Client: My target is protein-L-isoaspartate O-methyltransferase 1 from Syntrophobacter fumaroxidans: MINFQKARDRMVETQLVSRGIHDRRVLEAMRKVPRHLFVDEALKEQAHSDHPLPIGDKQTISQPYIVALMTQSLELQGHEKILEIGTGSGYQAAVLAELAERVFSIERNPNLAYRANQTLQKLGYKNIIVRVADGTLGWPDEAPFDAILVTAGTPKIPQPLLDQLAEGGRLVVPVGDRLAQELVLVESGPEGMKHTNLGGVRFVDLVGKWGWEG

My starting design is an 87-residue minibinder: QLTKEELEKKLDEIREEIQNKEDEEELREKLIEIIEEVLKKIDKETAEELLKAVKKIEDVKDLVNAALFVVYNPDEEHLKTLLKHIQ

The two are predicted to dock like this:
Amino acid sequence: MINFQKARDRMVETQLVSRGIHDRRVLEAMRKVPRHLFVDEALKEQAHSDHPLPIGDKQTISQPYIVALMTQSLELQGHEKILEIGTGSGYQAAVLAELAERVFSIERNPNLAYRANQTLQKLGYKNIIVRVADGTLGWPDEAPFDAILVTAGTPKIPQPLLDQLAEGGRLVVPVGDRLAQELVLVESGPEGMKHTNLGGVRFVDLVGKWGWEG
Amino acid sequence: QLTKEELEKKLDEIREEIQNKEDEEELREKLIEIIEEVLKKIDKETAEELLKAVKKIEDVKDLVNAALFVVYNPDEEHLKTLLKHIQ
């Protein structure tokens, strides 16, 4: 019999706290969100392991550490309207929804979007909206966003996402080639955009008008 | 005829009413009406097939998921994807 809460508590201590994740609200969200419900039944025993897992349609659920690092880098306070690019399984969206007022999430693949939304609704999240669209265009009708998080790799930061970032907002995005990227934090301020490199990562391709061609 | 913004507002109200444990049959009727409104803009044969499938959904939470999907993804291609999931 698998105790998923116990496995998740161990994931937080041994994978997140041990690696310098220190925001208590992020750690609490990572303990609360039932990661095992975002993976296929056959993979539930591995849900809290220290690696990504396949979720179908050539997509993956990101490693717990990467989810926590990207989330912590946004420095969420609770009032934020967030844009997520790449809903995937919906796991990252759920973590964000524990920490912010509203999450707008875009997924290019309609099958993934439907499954993610179904999972999120069954878990009772009322502050997440999932849309099927080209995520590189952002979501102009709901802009600006206090924070933007991109969970797929892009050759350049899509300009529409920069245009939709609120003053004082933060954007986290993997930038590089198809094989490897650097995770970049962008901070909007009165003197423009400040970029910080958060380290090497590997994400699936961000396909769209302002991303990869396919 | 309701705008997307009016449909979104109605859907938010229904989600809150479900949380407050209001009459489930009335809530189902409201959700189906929202879905019907969106379906007026697509192929009639597809709309009828989808509406028939939606009315068979027993779990109100699954019906909410269908309504959310329909309101935020109203084009025919995406609605055909919904049909595959709920049949």

Where does it sit?

Consultant: Its first, fourth and fifth helices face a site built around a target helix, bearing Tyr114 and Gln121, and a strand running through Ile129 to Val132. Residues numbered above 100 are the target's; the rest are the binder's unless stated. All structures and binding effects here are computed and would need confirming by experiment.

Client: Tyr72 rests against target Ile129. Could Tyr72→Phe boost binding?

Consultant: No, it is predicted to reduce binding. Phe72 still meets Ile129, but Arg15 loses its hydrogen bond to the Tyr125 backbone, and Gln19 its packing against Lys126. The hydroxyl may help seat the binder, though the local contacts don't show how.

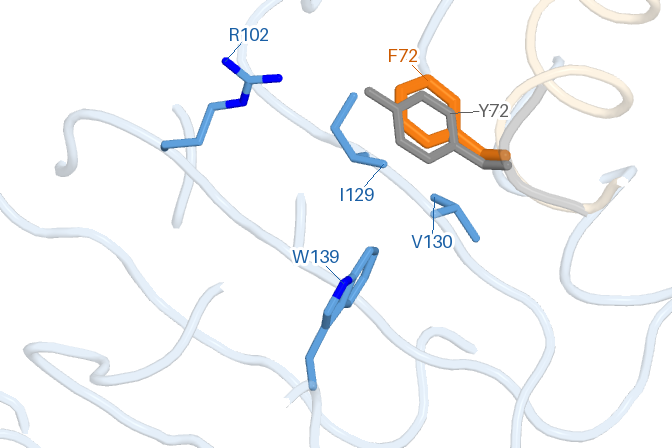
Tyr72→Phe is shown near target Ile129 and Trp139, with the old side chain gray, the new one orange and target residues blue. The close-ups each come from a single predicted structure, whose polar contacts are dashed; the text follows the consensus of the predictions, so the two can differ.

Client: Asp62 forms a salt bridge with target Lys122. Does Asp62→Gln leave binding increased, decreased or unchanged?

Consultant: About unchanged, by prediction, so Asp62 stays. Gln62 only grazes Tyr114 and Gln118, and the Asn65 hydrogen bond to Asn117 goes. New contacts elsewhere, including Phe69 against Ala113, may offset the missing bridge.

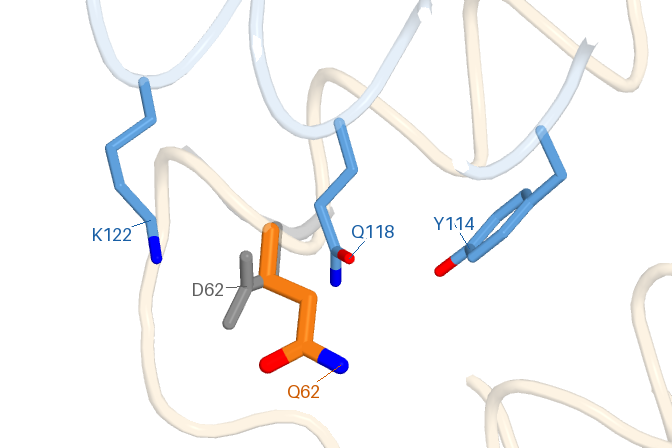
Asp62→Gln appears with target Tyr114, Gln118 and Lys122.

Client: Arg15 hydrogen-bonds to the target's Tyr125 backbone and touches Lys126; His85 bonds to Asn111 and touches Tyr114. Would Arg15→Glu with His85→Phe compromise the hold?

Consultant: Yes, the predicted hold is far weaker, and no reliable placement emerges. Reversing one charge and removing histidine's hydrogen-bonding atoms could each contribute.

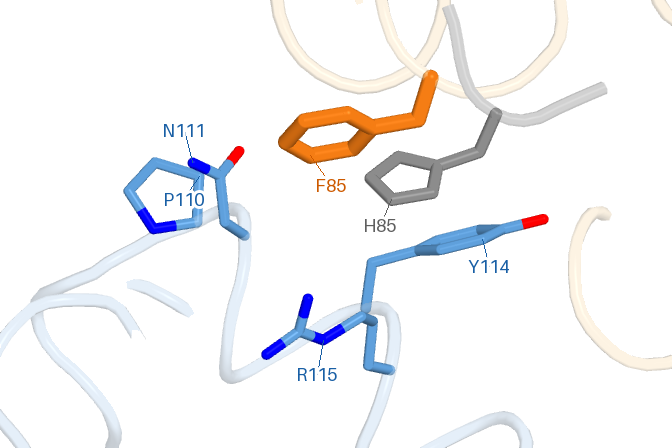
His85→Phe appears with target Asn111, Tyr114 and Arg115.

Client: Leu68 touches target Gln121, Phe69 touches Tyr114 and Val132, Tyr72 meets Ile129, and Asn73 bonds to the Val132 backbone. Does the variant with Leu68→Ser, Phe69→Met, Tyr72→Leu and Asn73→Leu lose affinity?

Consultant: Yes, computed affinity falls, and the binder's position becomes uncertain. Two rings, a leucine and a hydrogen-bonding amide go together, so I can't single out a cause.

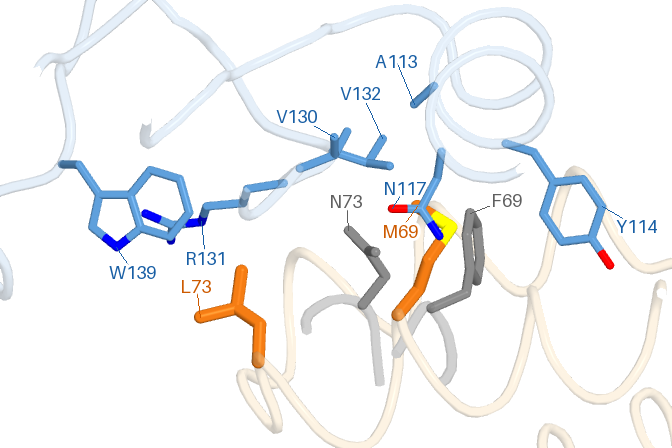
Phe69→Met and Asn73→Leu are drawn near target Tyr114 and Val132.

Client: Thr81 lies against target Pro110. Would Thr81→Val make a stronger or weaker binder?

Consultant: Stronger, by prediction, making this the best design so far. Val81 touches both Pro110 and Asn111. Exchanging a hydroxyl for a methyl keeps the branched shape and probably suits proline's nonpolar ring better.

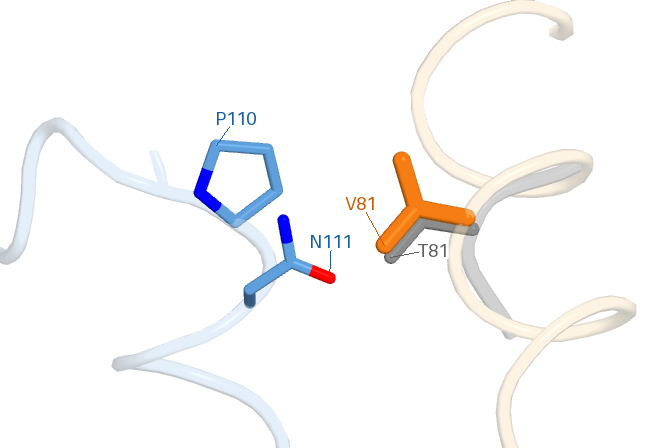
Thr81→Val is shown beside target Pro110 and Asn111.

Client: Glu5 has no lasting contact with the target. Could adding Glu5→Lys boost binding?

Consultant: Yes, it is expected to, and it joins Val81 in the best design so far. Lys5 forms a salt bridge with Glu142. Pairing opposite charges plausibly outweighs any repulsion from Glu8, which now lies near that same glutamate.

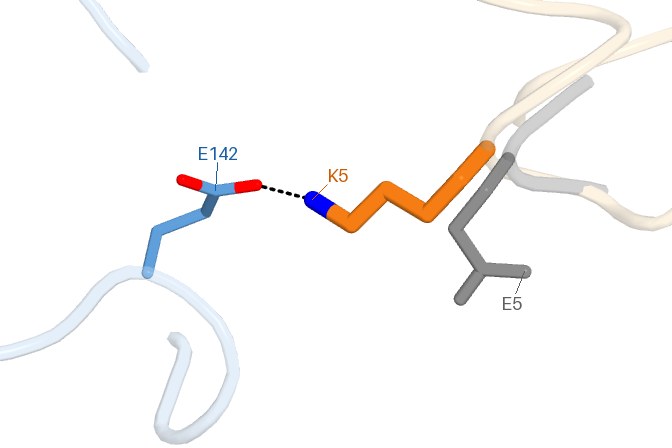
Glu5→Lys is shown with target Glu142.

Client: Back to Asp62 and its bridge to target Lys122: how would you classify the effect of Asp62→Glu?

Consultant: Predicted binding is essentially unchanged, so we keep Asp62. The longer glutamate retains the bridge and reaches Gln118, packing and hydrogen-bonding there. Such polar contacts may do little more than replace contacts with water.

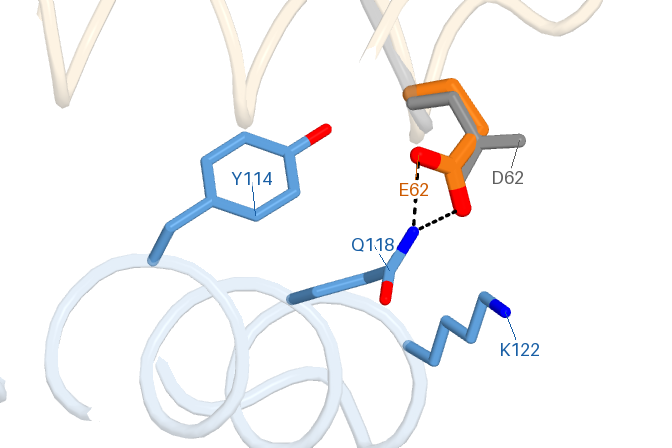
Asp62→Glu appears with target Tyr114, Gln118 and Lys122.

Client: Tyr72 now touches target Ile129 and Trp139, Asn73 bonds to Val132, and His85 meets Asn111, Tyr114 and Arg115. Glu16 has no regular partner. Would Glu16→Gln, Tyr72→Ile, Asn73→Leu and His85→Trp compromise the hold?

Consultant: Yes, severely, in the model. The binder moves to another patch: Ile72 meets target His51, Leu73 target Gln46 and Leu53, and Trp85 target Pro54, Gly56, Lys58 and Gln59. Gln16 remains unengaged. The move suggests that the original fit is lost, and the new contacts don't compensate.

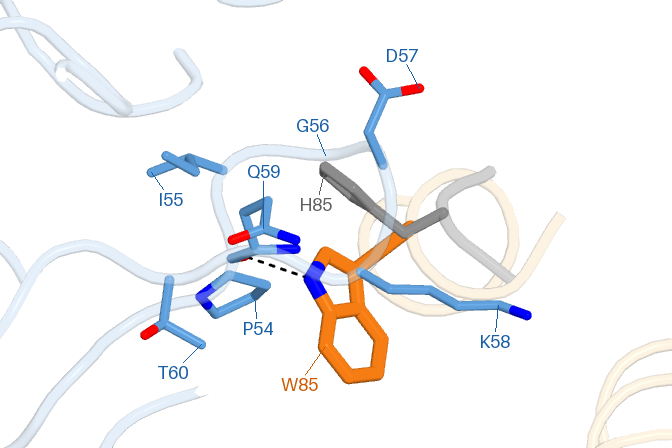
His85→Trp is drawn near target Pro54, Gly56, Lys58 and Gln59, with the earlier binder superimposed.

Client: Ile86 leans on target Tyr114, while Leu27, Glu49 and Leu50 lack persistent target contacts. Does the variant with Leu27→Ile, Glu49→Lys, Leu50→Ile and Ile86→Leu lose affinity?

Consultant: No, it gains slightly in predicted affinity, and all four replacements carry forward. Leu86 only brushes Tyr114 and the others remain unengaged, so the contacts don't explain the gain.

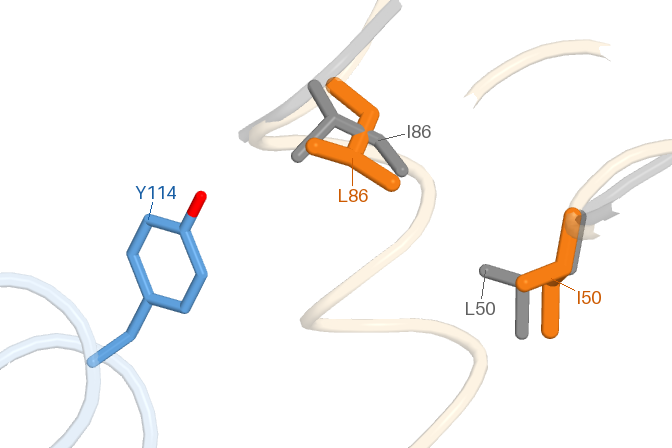
Ile86→Leu and Leu50→Ile are shown with target Tyr114.

Client: Lys61 lies against target Lys122, and Val64 grazes Gln121. With Lys61→Asn and Val64→Ser, would you call the binder stronger or weaker?

Consultant: Stronger, as modelled, and this becomes the best design so far. Neither new residue keeps a target contact. Asn73 gains a hydrogen bond to the Val130 backbone, while Arg15 loses its Tyr125 bond and its packing against Lys126, whose positive charge is nearby. Removing a lysine beside Lys122 may ease repulsion, or the binder may settle better against the strand; neither replacement is tested alone.

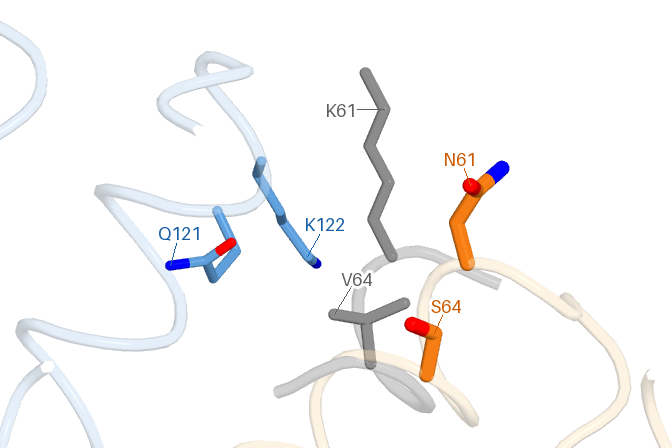
Lys61→Asn and Val64→Ser appear with target Gln121 and Lys122.

Client: Asn65 and Leu68 both touch target Gln121, Tyr72 meets Ile129 and Trp139, and Leu2 has no stable partner. Could Leu2→Lys, Asn65→Phe, Leu68→Phe and Tyr72→Phe boost binding?

Consultant: No, predicted binding drops sharply, with no dependable arrangement to inspect. Two new rings might crowd Gln121, and Tyr72→Phe is already unfavorable alone in the starting design.

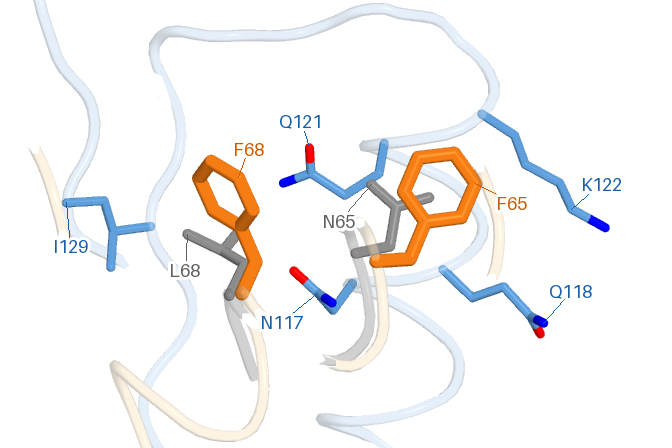
Asn65→Phe and Leu68→Phe are drawn near target Asn117, Gln118 and Gln121.

Client: Arg15 now bonds to target Gln121, Phe69 and Leu82 touch Tyr114, and Asn73 bonds to the strand's backbone. How would you classify Arg15→Ser, Phe69→Ile, Asn73→Trp and Leu82→Tyr together?

Consultant: Computed binding is greatly decreased, and the binder cannot be placed with confidence. Bulky tryptophan probably cannot reproduce asparagine's paired hydrogen bonds, and packing around Tyr114 may also suffer.

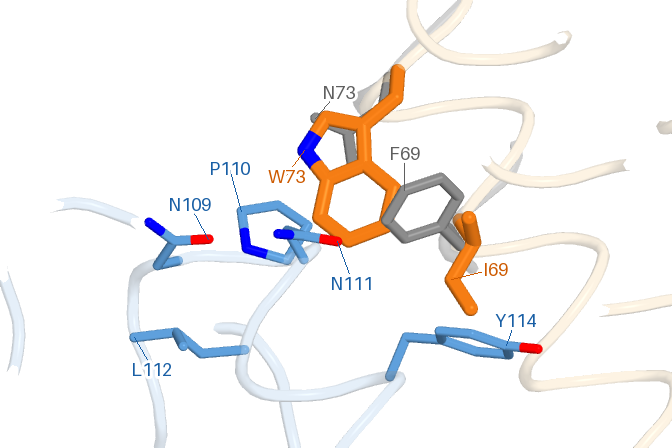
Asn73→Trp and Phe69→Ile appear near target Pro110, Asn111 and Tyr114, with the earlier binder superimposed.

Client: Would Phe69→Ser alone, replacing the ring against target Tyr114, compromise the hold?

Consultant: Yes, the expected hold is far weaker, with no convincing docked position. This variant isolates Phe69: small, polar serine probably leaves a gap where the two aromatic side chains meet.

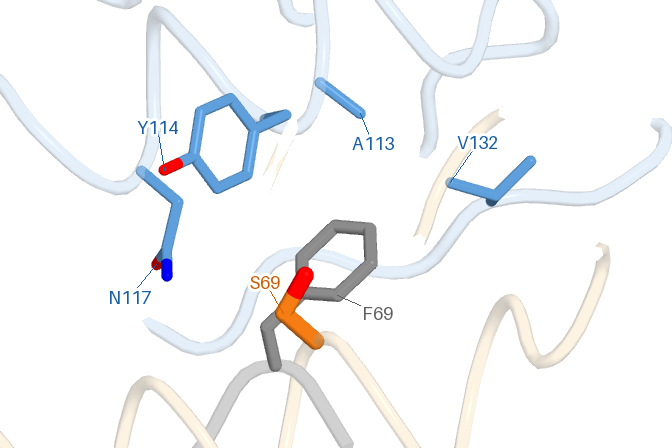
Phe69→Ser is shown with target Ala113, Tyr114, Asn117 and Val132.

Client: Gln19 now just brushes target Lys126. Does the Gln19→Thr variant lose affinity?

Consultant: No, predicted affinity is roughly preserved, and Gln19 stays. Thr19 brushes Lys126 too, although Val81 loses touch with Asn111. A contact as light as that at position 19 probably contributes little.

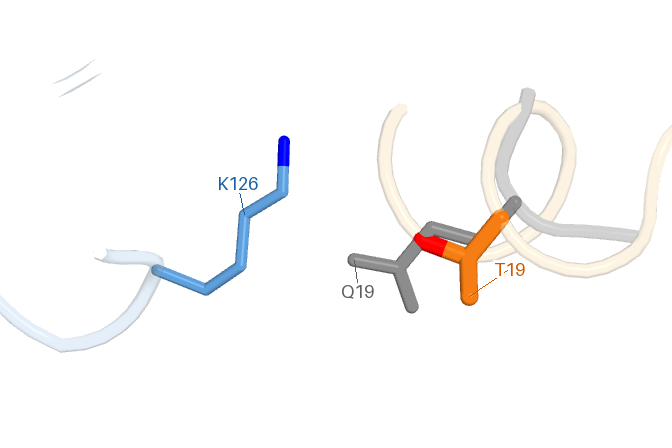
Gln19→Thr is shown beside target Lys126.

Client: Lys4 bridges to target Asp141 near Arg131, Gln19 skims Lys126, Tyr72 meets Ile129 and Trp139, and His78 touches Pro110 and Val132. Would Lys4→Asn, Gln19→Gly, Tyr72→Asp and His78→Ile make a stronger or weaker binder?

Consultant: Much weaker, by prediction. Asn4 and Gly19 disengage, Asp72 only grazes Ile129 and Val130, and Ile78 keeps Val132 but loses Pro110. Phe69 gains contacts with Ala113 and Asn117, but losing a salt bridge and putting a short acid beside nonpolar residues probably cost more.

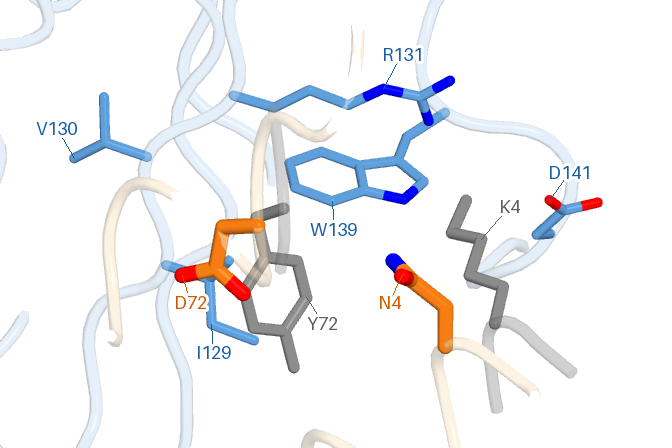
Tyr72→Asp and Lys4→Asn appear with target Ile129, Arg131, Trp139 and Asp141.

Client: Which design is best overall?

Consultant: The one carrying Glu5→Lys, Leu27→Ile, Glu49→Lys, Leu50→Ile, Lys61→Asn, Val64→Ser, Thr81→Val and Ile86→Leu. It is predicted to bind far better than the starting design, with a confidently modelled interface: QLTKKELEKKLDEIREEIQNKEDEEEIREKLIEIIEEVLKKIDKETAEKILKAVKKIEDVNDLSNAALFVVYNPDEEHLKVLLKHLQ

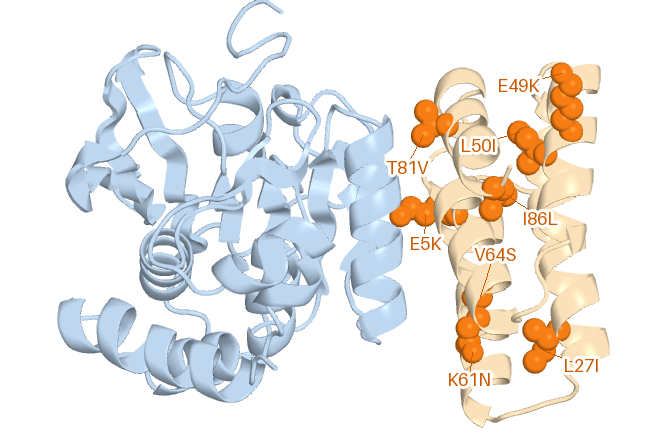
The whole complex shows the target in pale blue and the binder in pale orange, with side chains that differ from the start as orange spheres.

Client: What does this target want from a binder?

Consultant: The predictions favor an aromatic center, with Phe69 against target Tyr114 and Tyr72, hydroxyl included, against Ile129 and Trp139. They also favor nonpolar Val81 beside Pro110 and positive Lys5 opposite Glu142. Single replacements support each of these.

Evidence from grouped replacements is less direct. It favors keeping the Asn73 amide for the Val130 and Val132 backbone, His85 for Asn111, and Lys4 for Asp141, with packing from Asn65, Leu68, His78 and Leu82. Small, neutral polar residues at 61 and 64 are favored as a pair, while positions 19 and 62 tolerate the replacements tried.

The predictions argue against serine at 69, replacing Tyr72, and changing several central contacts at once, particularly when hydrogen-bonding side chains give way to bulky nonpolar ones.